Scientist: The site on this DUF4352 domain-containing protein from Streptosporangiaceae mixes greasy strand surfaces with charged loops and exposed backbone. How does a small binder satisfy them all?

The target is: MTPTRASTIVILAALAAGCQAAGAPPRSEPAAATTAPPSSAPPSTAPPSTVPPDKVLAAREGTLDGHTFNVEIVQLLRRERFVNLTFTATVTKDGGGLGWQVHNAFSAVPRPDPTVDGVYLVDVKNAKKHLVALDSEGKCVCSRIEALFLKQDQKAVFSATFAAPPADVASVDVHIPNVGTLANVPIS

The starting 64-residue minibinder is: VFEEERPTARELLKMMGKGPDPLPAVLSIREAKEYGFEVDEELGYKQLTYDEFRKYLERLAENE

Structure prediction before any mutation:
């Protein structure tokens, strides 16, 4: 039995077809088509009435190694005395090859153990930077990025955890390496 | 120059409240499997539940 058992896997078919097609929404367009009409583009991910997973609090373009990508802050959530940041990066211009190699984009230093630990929050009101939490070995409480290559329009999701600013601070600036500062991001 | 604040994983554990609040912390699929969490490989990342995030922090804090 060799490990070459490989990868199975599945690429699967666009089941989506099955779901919506059915003219789902009473107005179902032949969506798939292309986006001709409104788009089906991104298959709606969630019902509109739930907590919105797709809300964008701020967005900014970044560049690295000939690739351009759009970063969106989708959540900056206070829980008790800590806050969790969730953000996405989507390739908007692929520099070619195997795609955008994300792993060094957001780390505090360029090195072979890539994470998003270079992201930080700025509480301008109290003149403080909030850095990503670490354990005693320097491992972050944040996403680690492993051998990830993104092509045009592909997206990746990341998070990082920080000590929260005081409760009367309603927004912070978010700094992301290779992107810059996204200002006045509301804390919810 | 702004003052920097960086908590440790053990400090974060002390900051966690109680209750089943959703916590959208995100791990890679590989890392999530290393912690024994259930994953949806088609989704491409793992969002931790509150309980999973606590376990994740407990493992990090053991290094402290």
């Amino acid at each position: 039995m060799t490990p070459t058992r490989a990868s199975t896997i599945v690429i699967l078919a666009a089941l989506a077809a099955g779901c919506q097609a059915a003219g789902a929404p009473p107005r179902s367009e032949p969506a798939a088509a292309t986006t001709a009409p409104p788009s089906s583009a991104p298959p709606s991910t969630a019902p509109p009435s739930t907590v919105p997973p797709d809300k964008v609090l701020a967005a900014r373009e970044g560049t690295l190694d000939g690739h351009t990508f759009n970063v969106e802050i989708v959540q900056l959530l206070r829980r008790e005395r800590f806050v969790n940041l969730t953000f996405t990066a989507t390739v908007t211009k692929d520099g070619g090859g195997l795609g955008w190699q994300v792993h060094n984009a957001f780390s505090a230093v360029p090195r072979p153990d890539p994470t998003v630990d270079g992201v930080y929050l700025v509480d301008v009101k109290n003149a403080k930077k909030h850095l990503v939490a670490l354990d005693s070995e320097g491992k972050c409480v944040c996403s680690r990025i492993e051998a990830l290559f993104l092509k045009q329009d592909q997206k990746a999701v990341f998070s990082a955890t920080f000590a929260a600013p005081p409760a009367d601070v309603a927004s912070v600036d978010v700094h992301i390496p290779n992107v810059g500062t996204l200002a006045n991001v509301p804390i919810s | 120059v702004f003052e920097e604040e960086r908590p440790t994983a053990r400090e974060l554990l002390k900051m966690m409240g109680k209750g089943p609040d959703p916590l959208p912390a995100v791990l890679s699929i590989r890392e999530a499997k290393e912690y024994g969490f259930e994953v949806d490989e088609e989704l491409g990342y793992k969002q931790l539940t509150y309980d999973e995030f606590r376990k994740y922090l407990e493992r990090l804090a053991e290094n402290e």

Colleague: It pairs a strand with target A127 to L131 and rests helices against target F82 and V141. All structures and binding effects here come from prediction, not laboratory tests.

Scientist: Take L23M/E31K. Binder loop residue L23 rests on target R79 and F82, while E31, in helix 2, grazes target R144 and E146. Stronger or weaker?

Colleague: Far weaker, by prediction. No reliable bound arrangement emerges, so neither edit can be singled out.

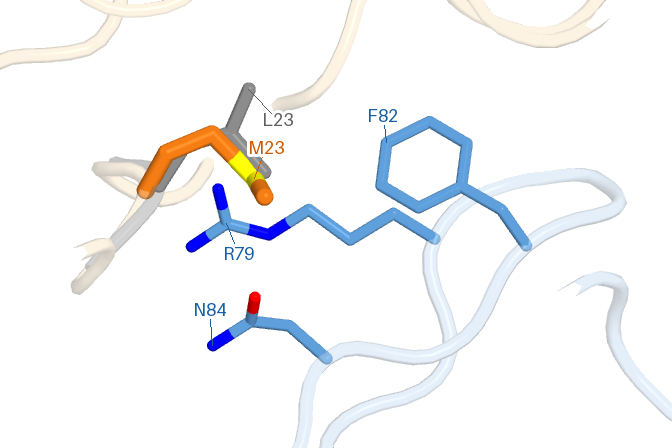
L23M near target R79, F82 and N84, with the old side chain gray, the new orange and target residues blue. These views use one predicted model apiece and draw its polar contacts as dashes; a bond that most other predictions lack is treated as absent in the text.

Scientist: What's the verdict on R6M/M15W? Loop residue R6 contacts target L131, L134 and the V132 backbone; M15, in helix 1, meets target R81 and F82.

Colleague: Neutral; predicted binding barely moves. Methionine keeps both leucine contacts without the V132 hydrogen bond, and tryptophan trades F82 for target A163.

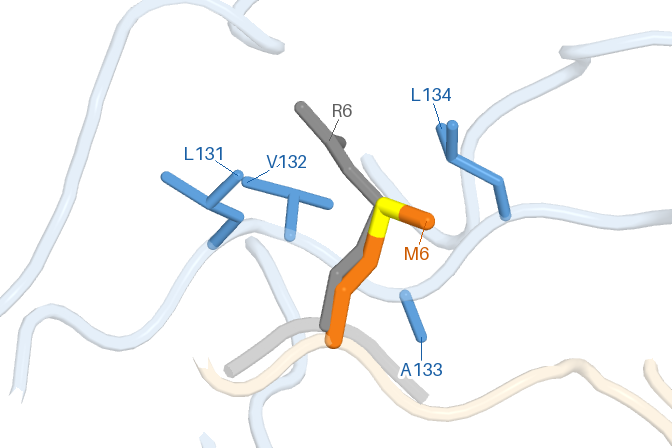
R6M beside target L131 to L134.

Scientist: Strand residue E5 pairs with the target backbone and salt-bridges target K128; loop residue G17 skims target E80. Is E5I/G17K a poorer binder?

Colleague: No, equivalent in the model. Isoleucine preserves the pairing, while new salt bridges, binder K17 to E80 and binder E3 to K128, may offset the lost one.

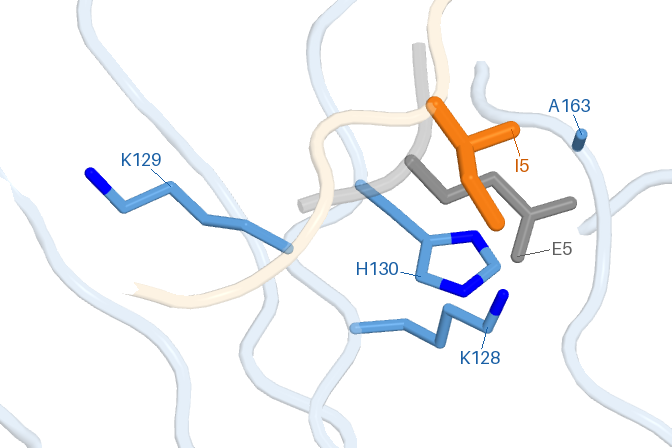
E5I with target K128, K129, H130 and A163.

Scientist: Does R6S, at that arginine against target L131 and L134, outperform the working design?

Colleague: No, it is predicted to underperform. Serine still bonds to target V132 but misses L134. Methionine reaches both leucines, so length probably matters more than charge.

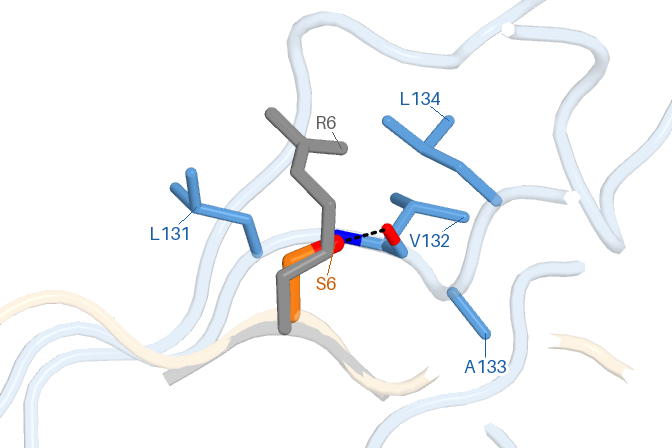
R6S beside target L131 to L134.

Scientist: The binder's terminal E64 lies against target D135 and S136. Would E64W be stronger or weaker?

Colleague: Weaker, the model suggests. Tryptophan hardly meets either residue, perhaps because its bulky ring suits this polar loop poorly.

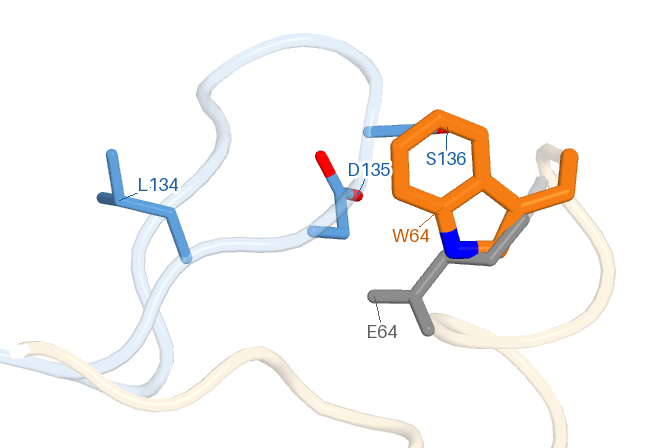
E64W near target L134, D135 and S136.

Scientist: And the verdict on T8I/M16E? In the binder's loops, T8 brushes target L134 and M16 leans on target F82.

Colleague: Very unfavourable in prediction, with no dependable placement of the binder. Putting charge against an aromatic ring could be costly, but T8I may contribute.

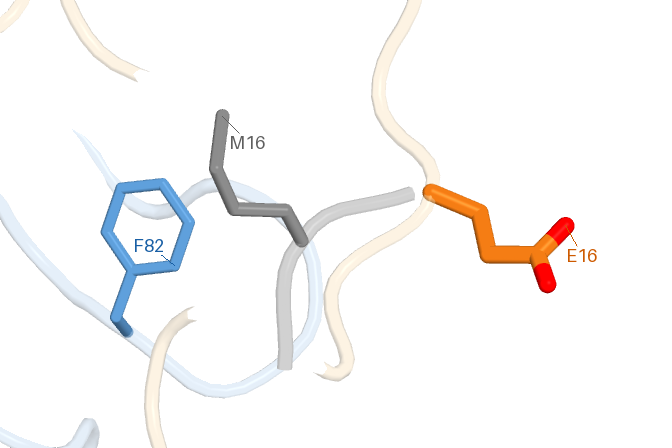
M16E near target F82, with the variant laid onto the earlier design's pose.

Scientist: Is E64Q, again beside target D135 and S136, a poorer binder?

Colleague: No, computed binding is equivalent. Residue 64 now makes a backbone hydrogen bond to S136, and its charge seems dispensable. The starting sequence remains the working design.

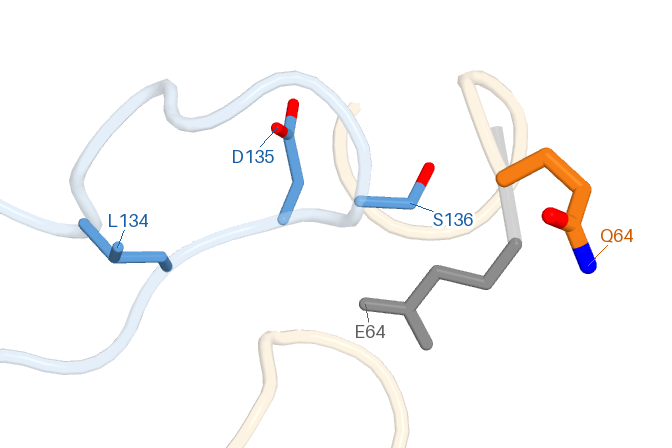
E64Q near target L134, D135 and S136.

Scientist: E31 only grazes target R144 and E146. Does E31Q outperform the working design?

Colleague: Yes, by a large predicted margin, and it is carried forward. Glutamine rests on R144 and hydrogen-bonds to the backbone of target C142 and R144. Its amide can donate hydrogen bonds, unlike a carboxylate, and removing negative charge near E146 may also help.

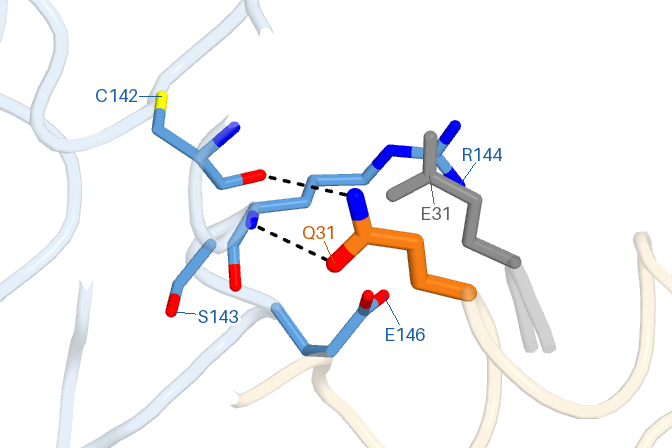
E31Q with target C142, S143, R144 and E146.

Scientist: L12, in helix 1, nestles among target F82, A133, V141 and T161; E34, in helix 2, salt-bridges target R144. Is L12W/E34W stronger or weaker?

Colleague: Much weaker, as modelled. W12 shifts toward target F162 and A163, W34 meets target K139 without the salt bridge, and binder P7 and A9 lose their backbone bonds to target L134. Crowding is plausible, though either edit could be responsible.

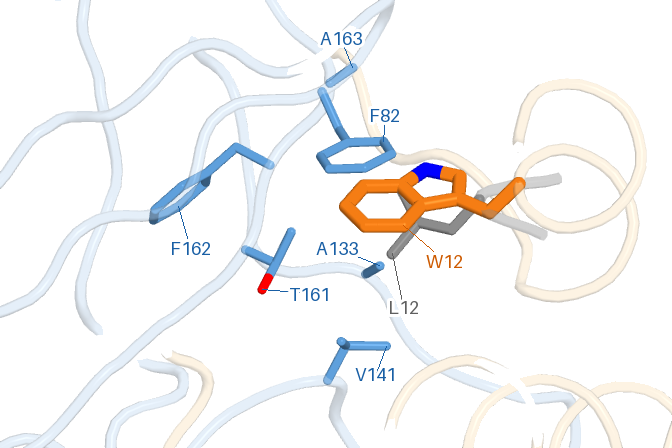
L12W among target F82, A133, V141 and T161 to A163.

Scientist: What's the verdict on G17P, where glycine scarcely reaches target E80?

Colleague: Favourable: predicted binding improves, so it joins the working design. Proline sits against target E80 and F82, and binder P22 and L23 engage target R79. The ring probably adds surface and steadies the loop.

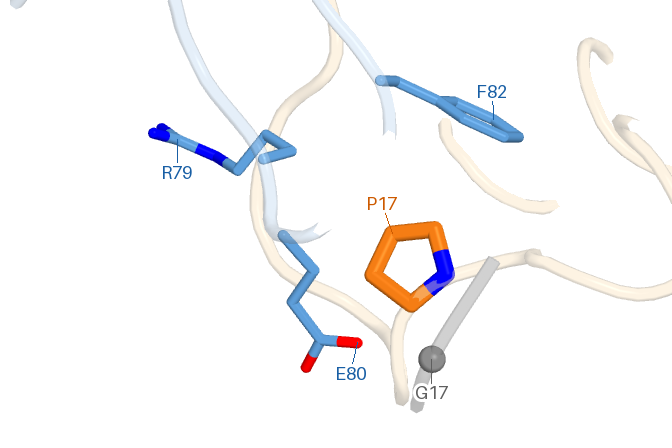
G17P with target R79, E80 and F82.

Scientist: That P17 touches target E80 and F82; loop residue P24 touches target L77 and backbone-bonds to N84. Is P17F/P24S a poorer binder?

Colleague: No, a better one by prediction, and both edits stay. Phenylalanine also covers target R79, while serine leaves L77 but keeps the N84 bond. Binder K18 and L23 gain backbone bonds to E80 and N84, respectively. The credit can't be divided.

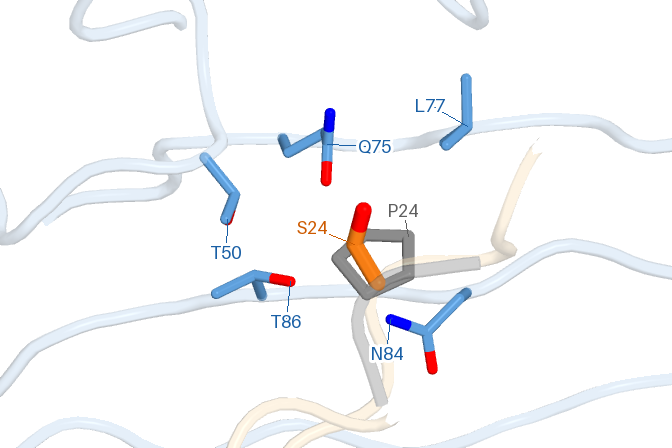
P24S near target T50, Q75, L77, N84 and T86.

Scientist: With F17 spanning target R79, E80 and F82, does F17G outperform the working design?

Colleague: No, it falls far short in the model. Glycine merely skims E80, and those K18 and L23 bonds disappear. This step suggests the ring supports the surrounding loop as well as covering the target.

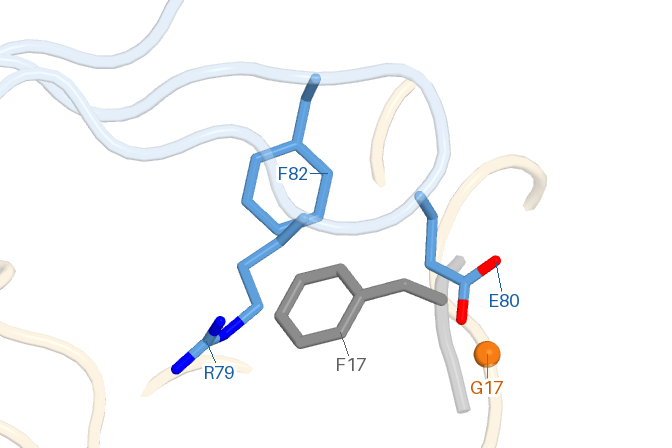
F17G with target R79, E80 and F82.

Scientist: R30, in helix 2, salt-bridges target E146. Would R30K be stronger or weaker?

Colleague: Far weaker, the prediction says. Lysine touches E146 without the salt bridge. Arginine's reach and broad charged tip probably matter.

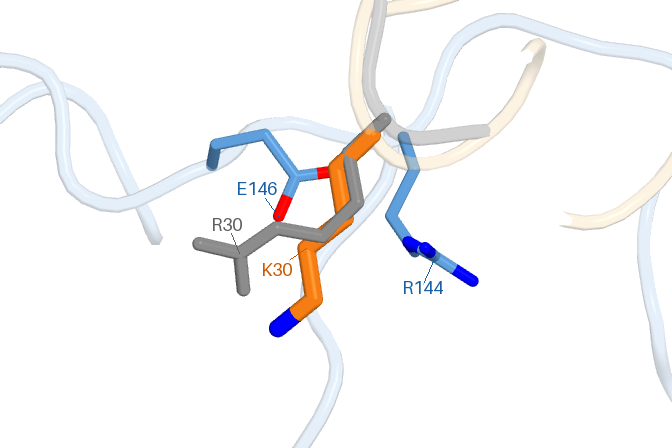
R30K near target R144 and E146.

Scientist: Your verdict on Q47V? Loop residue Q47 hydrogen-bonds to target S49.

Colleague: Neutral in prediction, so Q47 stays. Valine lies against target P48, S49 and T50, apparently an even trade for the bond.

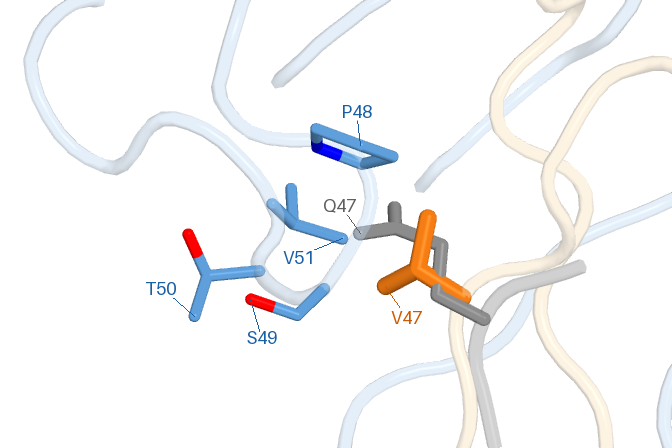
Q47V beside target P48 to V51.

Scientist: Strand residue E4 contacts target K129 and L131; loop residue L27 brushes target C142 and S143. Is E4M/L27M a poorer binder?

Colleague: Yes, far poorer as computed. M4 keeps only L131, and M27 just grazes S143. Losing an acid near K129 may hurt, but these modest changes don't explain so large a drop.

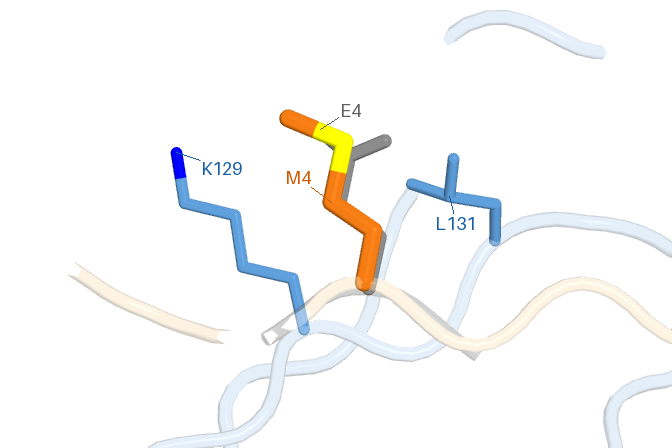
E4M with target K129 and L131.

Scientist: Q31 bonds to the backbone of target C142 and R144. Does Q31M outperform the working design?

Colleague: No, predicted binding drops sharply. Methionine still rests on R144 but loses the hydrogen bonds. Being similar in size and also uncharged, it points to the amide as glutamine's advantage.

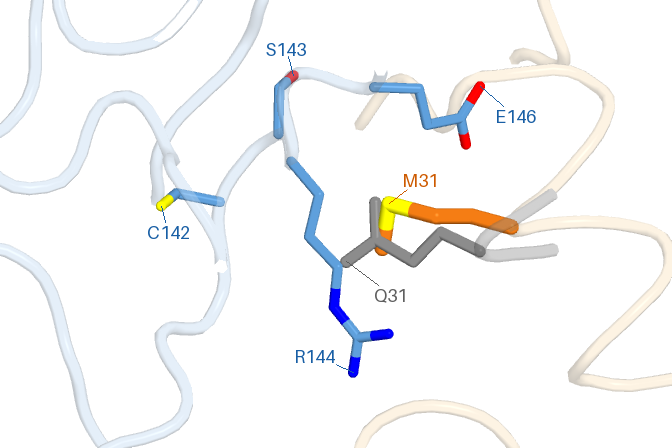
Q31M with target C142, S143, R144 and E146.

Scientist: Loop residue P22 makes a backbone hydrogen bond to target R79. Is P22S stronger or weaker?

Colleague: Much weaker, in the model. Serine bonds to R79 too, but binder F17 loses target R79 and F82, and binder K18 releases target E80. Proline's rigidity probably holds the loop in shape.

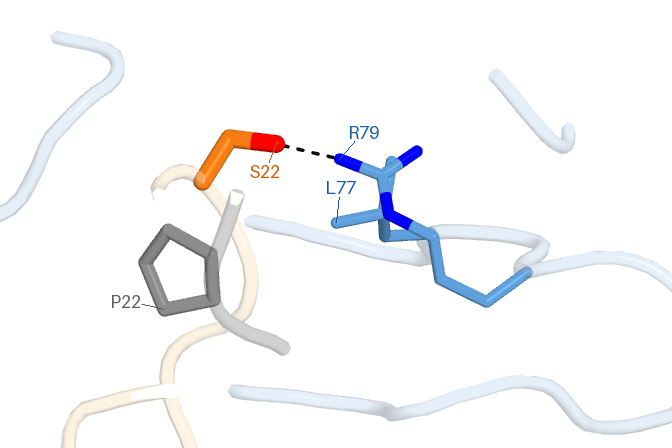
P22S near target L77 and R79, with the old binder laid onto the new pose.

Scientist: What's the verdict on F17D/N63A? F17 covers target R79, E80 and F82; N63, in helix 3, bonds to target D135 and S136 and touches E137.

Colleague: Strongly unfavourable, by prediction. Aspartate brings like charge close to E80, and alanine loses the D135 bond. Removing the ring is already costly in F17G, so N63A's share is unclear.

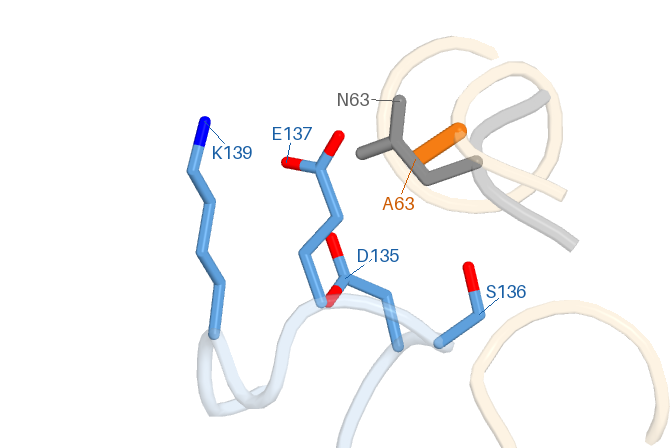
N63A near target D135, S136, E137 and K139.

Scientist: Which design comes out best overall?

Colleague: The one carrying G17F/P24S/E31Q, predicted to bind far better than the start, with a confidently modelled interface.

Its sequence is: VFEEERPTARELLKMMFKGPDPLSAVLSIRQAKEYGFEVDEELGYKQLTYDEFRKYLERLAENE

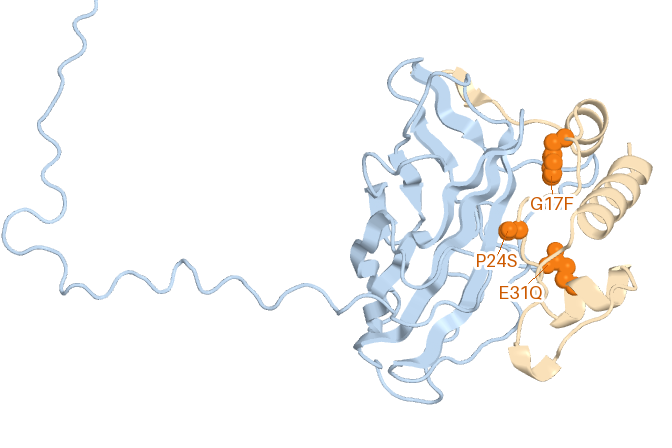
The final complex, target pale blue and binder pale orange, with side chains that differ from the start as orange spheres.

Scientist: So what does this target want from a binder?

Colleague: The predictions favor an amide at binder position 31 for the target's C142 and R144 backbone, and arginine at 30 for target E146. Against target R79 to F82, they favor a ring at 17, with phenylalanine in the best design, and a loop braced by proline at 22. Position 6 prefers a side chain long enough to reach target L134.

The modelled interface also rests on binder residues 3 to 5 pairing with the target strand, and on hydrophobic L12, M16, L23, F53 and L57 around target F82 and V141, though their individual contributions aren't isolated. Positions 47 and 64 tolerate some change.

The predictions disfavor glycine at 17, serine at 6 or 22, lysine at 30, methionine at 31 and tryptophan at 64. Less certainly, since those edits come in pairs, they warn against acids at 16 or 17 and extra bulk at 12.